# Tuning a nanobody against a PepSY domain-containing protein

The target is a PepSY domain-containing protein from Alphaproteobacteria.

Target sequence: MRKFALITLIALASPALAEDVSMDSKLGNTMEEVQASLAAMGYEVRKAEMEDGKIEVYFVRDGKMGEVYVSPETGAVTKLELKG

Starting nanobody, numbered sequentially along the chain: QVQLQESGGGLVQPGGSLRLSCAASGSIFSFYDMGWYRQDPGKGRELVALIFPSGGALYAGSVKGRFTISRDNAKNTVYLEMSSLKPEDTAVYYCNALRVPGGVLTGNFWGQGTQVTVSS

Co-folded model of the target and the binder:
Amino acid sequence: MRKFALITLIALASPALAEDVSMDSKLGNTMEEVQASLAAMGYEVRKAEMEDGKIEVYFVRDGKMGEVYVSPETGAVTKLELKG
Amino acid sequence: QVQLQESGGGLVQPGGSLRLSCAASGSIFSFYDMGWYRQDPGKGRELVALIFPSGGALYAGSVKGRFTISRDNAKNTVYLEMSSLKPEDTAVYYCNALRVPGGVLTGNFWGQGTQVTVSS
């Protein structure tokens, strides 16, 4: 296992600090792309699945959970729920 | 391991253009999500653009329509073409290589940064 490269960056800071996910976000058209977009914005992906033809991803940032639904056809967020 | 080297930064007048390049070495570049971030002194890094292995791209709202990210997998290089530059685009720009298979971060590598200054 590499000494510091992968784990250190997650533990130190989010790579993207300027933008929160919102109902106006586009995150990508595949499950892998949506997960990568959230990671690039500093979210930690916990679970991803297809639900009713949408890409559904559960994530955490700063100890708060959320979930997002994304249309694989448009890449756009269709539902967003943030929890404390 | 992936190592990244940015180039193409410099001083440009408002309304001008620059092309940033990021040369990657090491592991399999074509599987990485490649990104450009920028950072003002004393602030966090801001995502500017992200390009997937498929070639699909996403942009921060502040640069949409002015910046274009692209990748050349044969050359292991990602580009950021910046046009209609504004003073607020002044920052250090960082190249990033990200690998998140199945939502699990297995790669996250950064370049050294290249300065872009937009000044009248």

Every structure and binding verdict here is a computed prediction, not a measurement.

## CDR3 and its CDR2 neighbors

The first design is p.Val100Leu, in CDR3, where the binder's valine rests against target Ala39. My read is a large predicted loss in affinity. The model cannot place the variant reliably, so perhaps the longer side chain fits poorly in these surroundings. The starting nanobody remains the template, the best design so far and the base for each new swap.

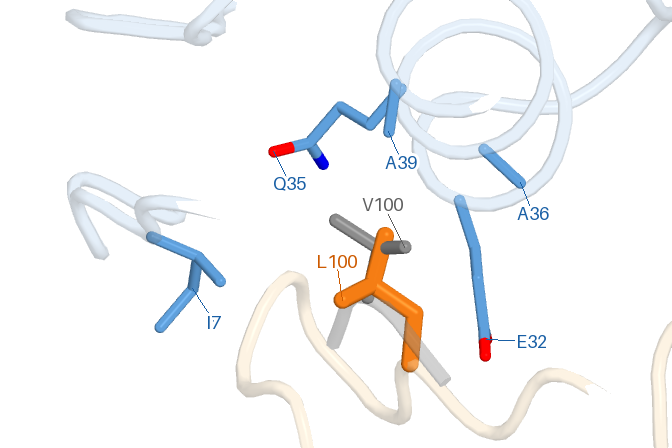
The p.Val100Leu swap near target Gln35, Ala36 and Ala39, with the old side chain gray, the new one orange and target residues blue. The close-ups each come from a single predicted structure, whose polar contacts are dashed; the text counts only contacts that most of the models share.

Next comes p.Leu58Trp + p.Leu105Val + p.Asn108His. Leu58, in CDR2, lies against target Lys26 and Leu27, while the other two have no steady partner. Predicted affinity sinks far below the template's, and no convincing complex forms. Tryptophan may be too bulky, but the three swaps cannot be judged separately.

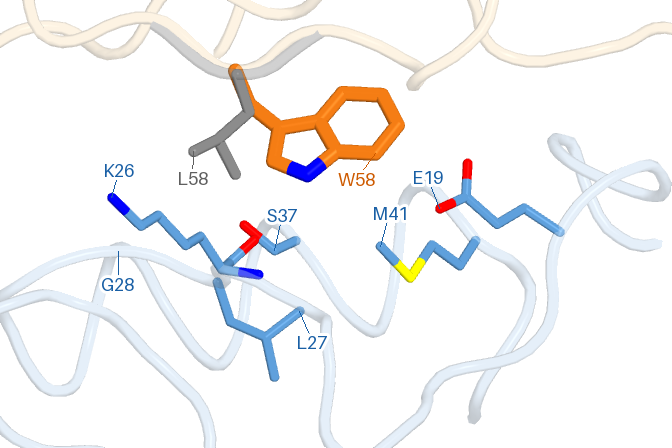
The p.Leu58Trp swap, overlaid on the template's pose, near target Lys26, Leu27 and Met41.

In p.Pro101Asn + p.Leu105Met + p.Phe109Met, the old proline grazes target Glu32 and the other two make no lasting contact. Modeled binding trails the template's, with an uncertain pose. Losing proline's rigidity could loosen CDR3, though that swap is never tested alone.

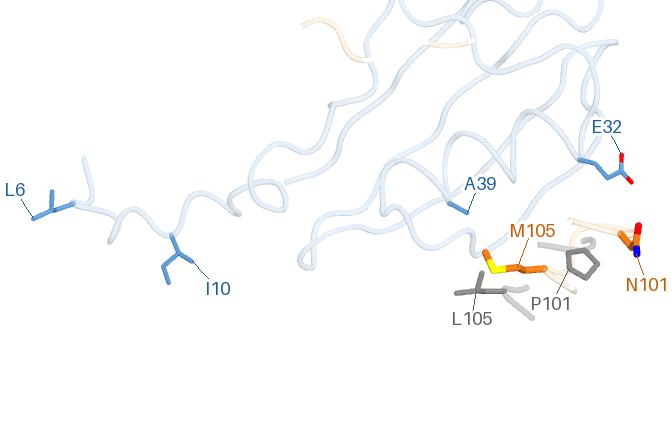
The p.Pro101Asn and p.Leu105Met swaps with target Leu6, Ile10, Glu32 and Ala39.

The p.Thr106Tyr swap replaces a CDR3 threonine that has no regular hold on the target. It seems to hurt predicted binding badly. No dependable pose emerges, and the contacts do not explain why.

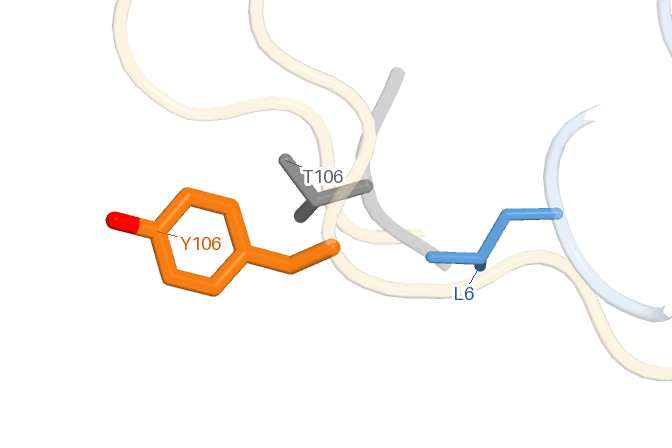
The p.Thr106Tyr swap, overlaid on the template's pose, near target Leu6.

With p.Phe52Leu + p.Leu58Phe + p.Phe109Met, two CDR2 contacts change: Phe52 on target Gly28 and Glu33, and Leu58 on target Lys26 and Leu27. Phe109 has no stable partner. The variant is expected to associate far less readily than the template, and its placement is unresolved. Removing the flat ring at 52 is one possible cause among several.

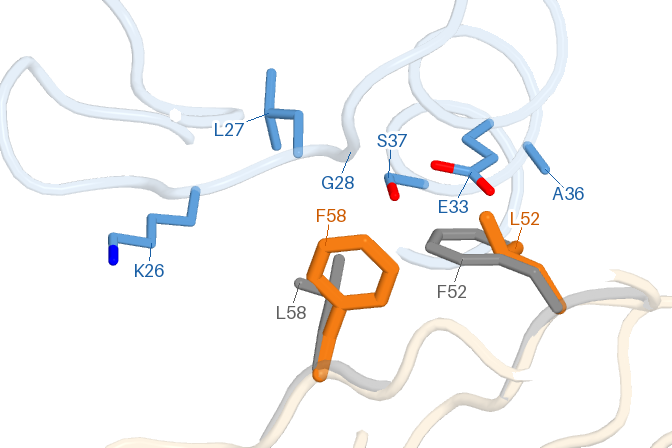
The p.Phe52Leu and p.Leu58Phe swaps, overlaid on the template's pose, near target Lys26, Leu27, Gly28 and Glu33.

The p.Phe109Leu design changes only that unpartnered CDR3 phenylalanine. The prediction is a steep loss in affinity, with no trustworthy pose. The ring might support the loop's shape, which would also fit both designs carrying methionine here.

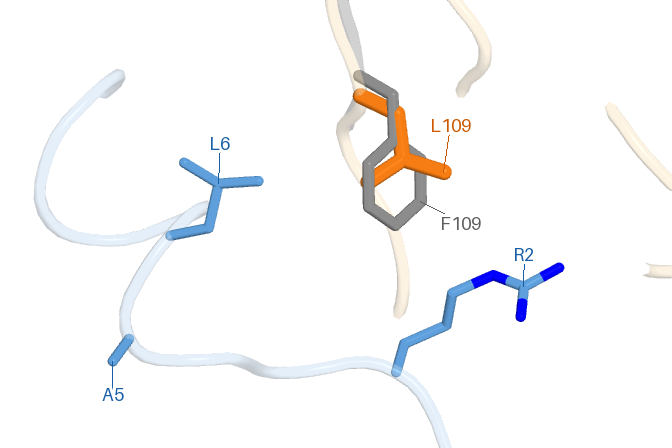
The p.Phe109Leu swap with target Arg2, Ala5 and Leu6.

## Around the target helix

In CDR2, p.Leu50His replaces a leucine that sits on Ser37 and Ala40 of the target helix. Predicted affinity after the swap: improved. This design becomes the template.

His50 keeps the contact with target Ala40 but leaves Ser37. As the pose shifts, binder Glu46 parts from target Ala18, and the Gly103 backbone loses its hydrogen bond to target Gln35. A flat, partly polar ring may suit this spot better than a branched hydrocarbon, but the contacts alone do not account for the gain.

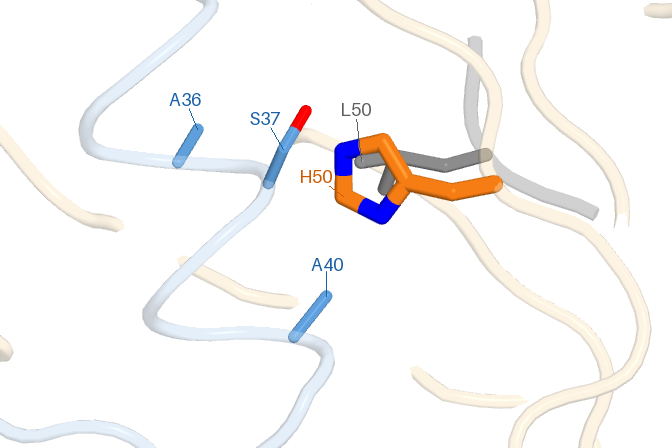
The p.Leu50His swap beside target Ala36, Ser37 and Ala40.

With His50 in place, p.Val100Leu returns, again replacing the valine on target Ala39. Modeled affinity falls below the new template's. Leu100 now meets target Ala36 and the binder shifts: Leu98 loses target Ala40, Phe52 gains target Ala36, and Leu58 trades target Lys26 and Leu27 for Ser37 and Met41. Making room for leucine apparently costs more than it returns in this setting.

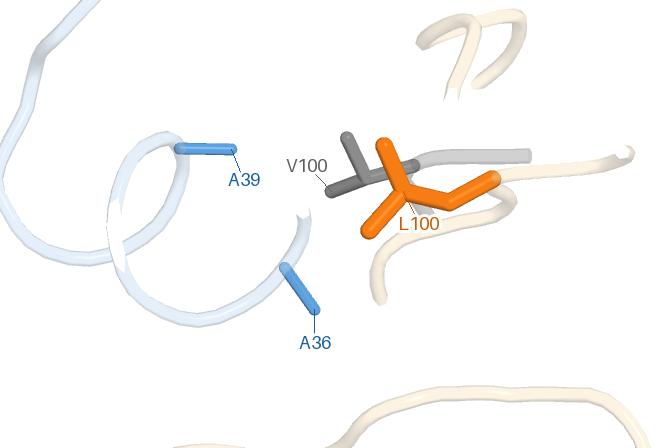
The p.Val100Leu swap beside target Ala36 and Ala39.

The design p.Ser54Met + p.Leu58Phe + p.Val100Ala alters a serine that hydrogen-bonds to target Glu33, the leucine on target Lys26 and Leu27, and the valine on target Ala39. Predicted binding lags far behind the template's, and the model finds no settled arrangement. Methionine cannot replace serine's hydroxyl and alanine offers less packing surface, though any of the three swaps could be responsible.

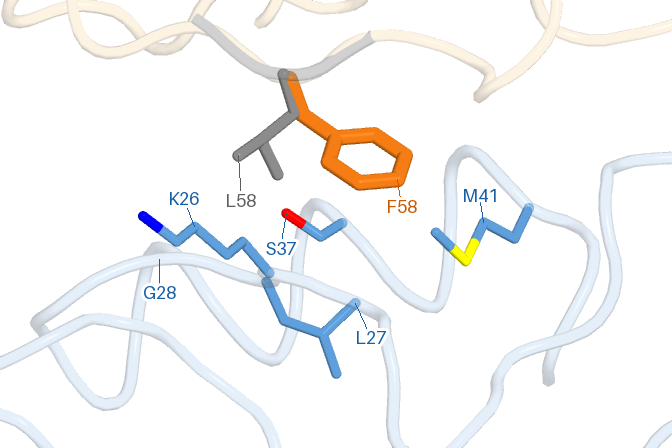
The p.Leu58Phe swap, overlaid on the template's pose, near target Lys26, Leu27 and Met41.

## Loop edges and CDR1

The p.Val104Met swap changes a CDR3 residue with no consistent target contact. In the model, it appears to hurt binding. Methionine finds no partner either, leaving the loss unexplained.

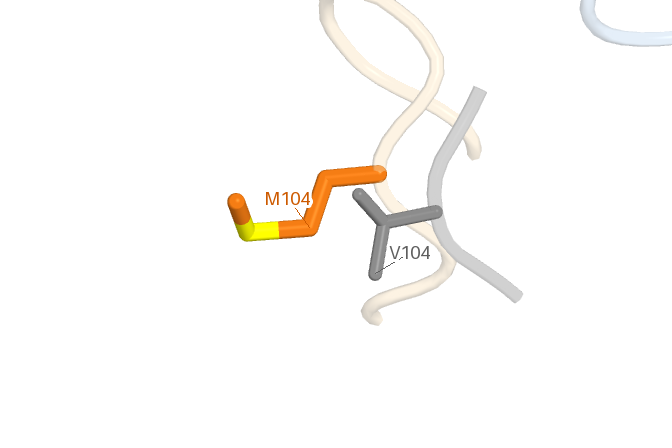
The p.Val104Met swap, with no target residue close enough to draw.

In CDR2, p.Gly56Asn adds a side chain where glycine has no steady contact. The variant is predicted to associate less readily than the template. Asn56 hydrogen-bonds to target Asn29 and Glu33, but the pose moves and framework Tyr37 loses its hydrogen bond to the backbone of target Ala40. The new bonds may not repay the loss of glycine's backbone freedom.

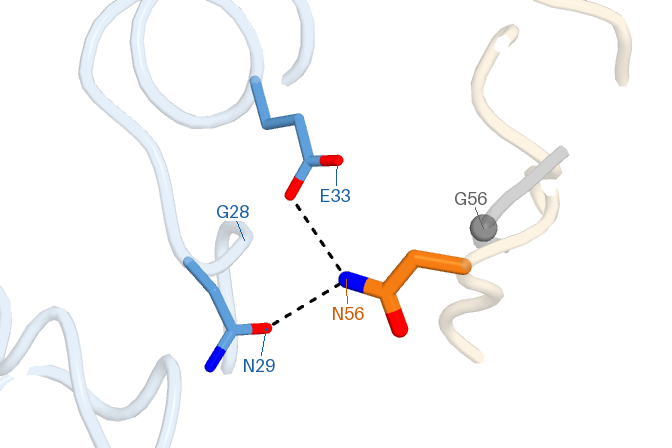
The p.Gly56Asn swap near target Gly28, Asn29 and Glu33.

Next is p.Asp33Phe + p.Val100Leu + p.Val104Met. Binder Asp33, in CDR1, only brushes target Ala36, Val100 rests on target Ala39, and Val104 has no fixed partner. I read this one as a large predicted gain in affinity, and all three swaps join His50 in the template.

Phe33 lies across target Glu32, Glu33 and Ala36, while Leu100 reaches target Leu9 and Ala36. In the shifted pose, binder Tyr37 gives up its hydrogen bond and nestles against target Leu12, Ala13 and Ala40. Binder Leu58 leaves target Lys26 and Leu27.

Phenylalanine plausibly helps by removing a negative charge near two glutamates and covering their carbon stems and the small alanine. The other two swaps each lower predicted binding alone, which points toward Phe33. It is never added by itself, however, so the gain belongs to the combination.

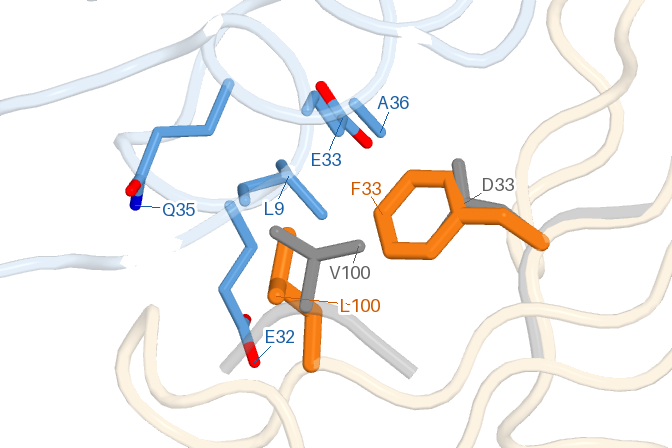
The p.Asp33Phe and p.Val100Leu swaps, with the old binder overlaid on the new pose, near target Leu9, Glu32, Glu33 and Ala36.

On this template, p.Gly56Asn again replaces a glycine with no lasting contact. Expected affinity after the swap: sharply reduced. This time there is no reliable pose. Two losses in different backgrounds suggest that CDR2 needs glycine's small size or flexibility here.

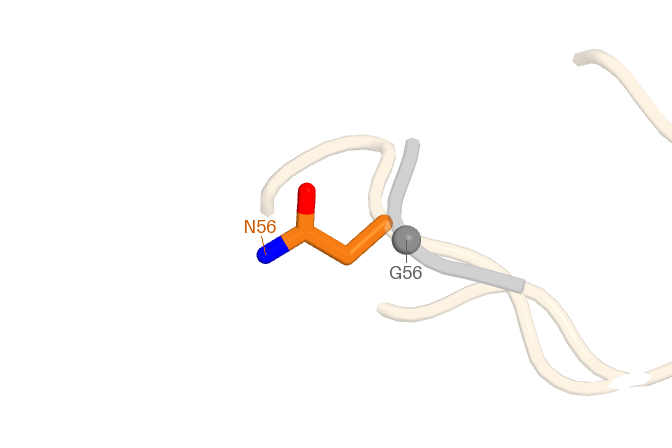
The p.Gly56Asn swap, with no target residue within drawing range.

The p.Ile28Asp swap puts a charge in CDR1, replacing an isoleucine that does not steadily engage the target. Predicted affinity stays about level with the template's, and the swap is not kept. Aspartate is equally unengaged, which probably explains the tolerance.

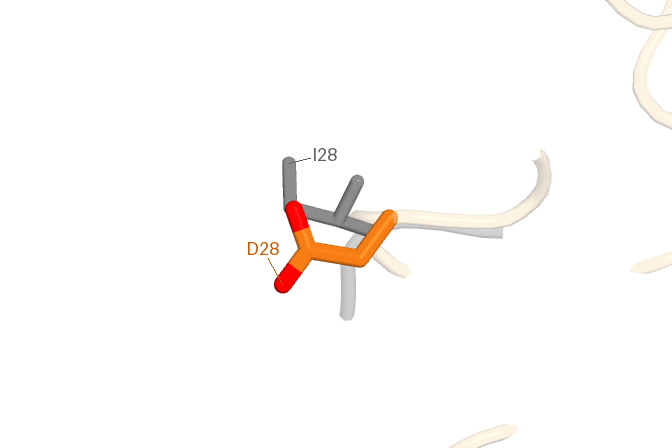
The p.Ile28Asp swap, with no target residue near enough to show.

## Beside target Glu32

The p.Phe33Tyr swap adds a hydroxyl to the ring covering target Glu32, Glu33 and Ala36. Computed binding falls short of the template's. Tyr33 keeps those contacts and hydrogen-bonds to target Glu32, but the pose shifts.

Binder Tyr37 regains its bond to the target's Ala40 backbone, while Leu47 and Leu100 pick up target Met41 and Ile10, respectively. In exchange, Tyr37 loses target Ala13, Ala60 loses target Glu19, and Arg45 loses a backbone hydrogen bond with target Ser14. These framework losses may outweigh the additions.

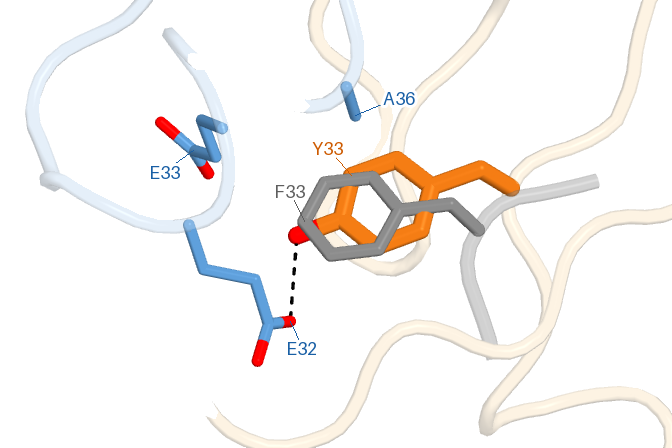
The p.Phe33Tyr swap beside target Glu32, Glu33 and Ala36.

In CDR3, p.Gly103Ser replaces a glycine that skims target Ile7, Glu32 and Gln35. The change seems to hurt modeled binding severely. Ser103 hydrogen-bonds to target Gln35, but binder Tyr37 loses target Leu12 and Ala60 loses target Glu19. Glycine may allow a loop shape that serine strains.

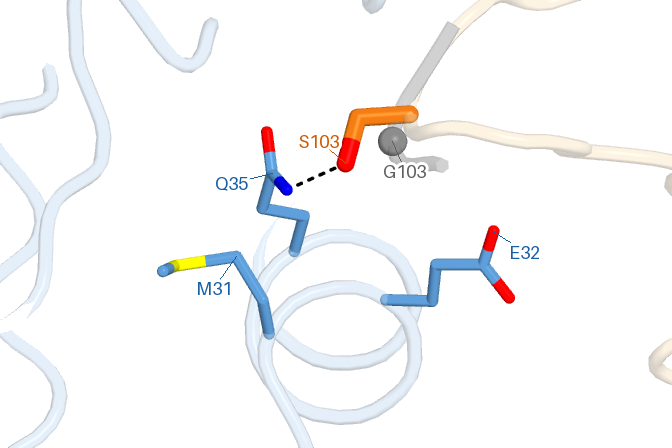
The p.Gly103Ser swap near target Met31, Glu32 and Gln35.

## The whole interface

The best design overall is p.Asp33Phe + p.Leu50His + p.Val100Leu + p.Val104Met, predicted to bind far better than the starting nanobody.

Final sequence: QVQLQESGGGLVQPGGSLRLSCAASGSIFSFYFMGWYRQDPGKGRELVAHIFPSGGALYAGSVKGRFTISRDNAKNTVYLEMSSLKPEDTAVYYCNALRLPGGMLTGNFWGQGTQVTVSS

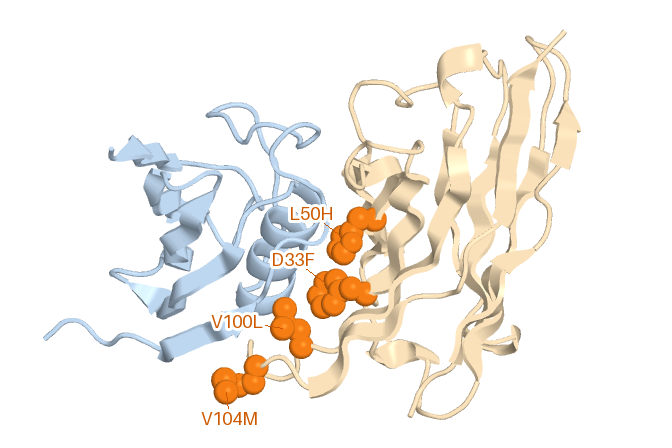
The final complex, with the target pale blue, the binder pale orange and the side chains that differ from the start as orange spheres.

The predictions favor a binder that covers the target helix with rings and nonpolar side chains. Phenylalanine is preferred to tyrosine at binder position 33, over target Glu32, Glu33 and Ala36. Histidine is preferred to leucine at 50, over target Ala36 and Ala40. Leu98 and Leu100 bridge target Leu9 and Ala36, although leucine at 100 is favored only alongside Phe33 and Met104.

The favored CDR2 keeps aromatic Phe52 on target Gly28 and Glu33, the Ser54 hydroxyl for target Glu33, and aliphatic Leu58 on target Ser37 and Met41, though these three are only tested in combinations. The framework contributes too, with Tyr37, Arg45 and Trp110 holding the target loop around Leu12.

The models argue against replacing binder Gly56 or Gly103, and, in the starting background, against tyrosine at 106 or leucine at 109. They also discourage chasing hydrogen bonds for their own sake: new ones from positions 33, 56 and 103 each come with lost framework contacts and weaker predicted binding.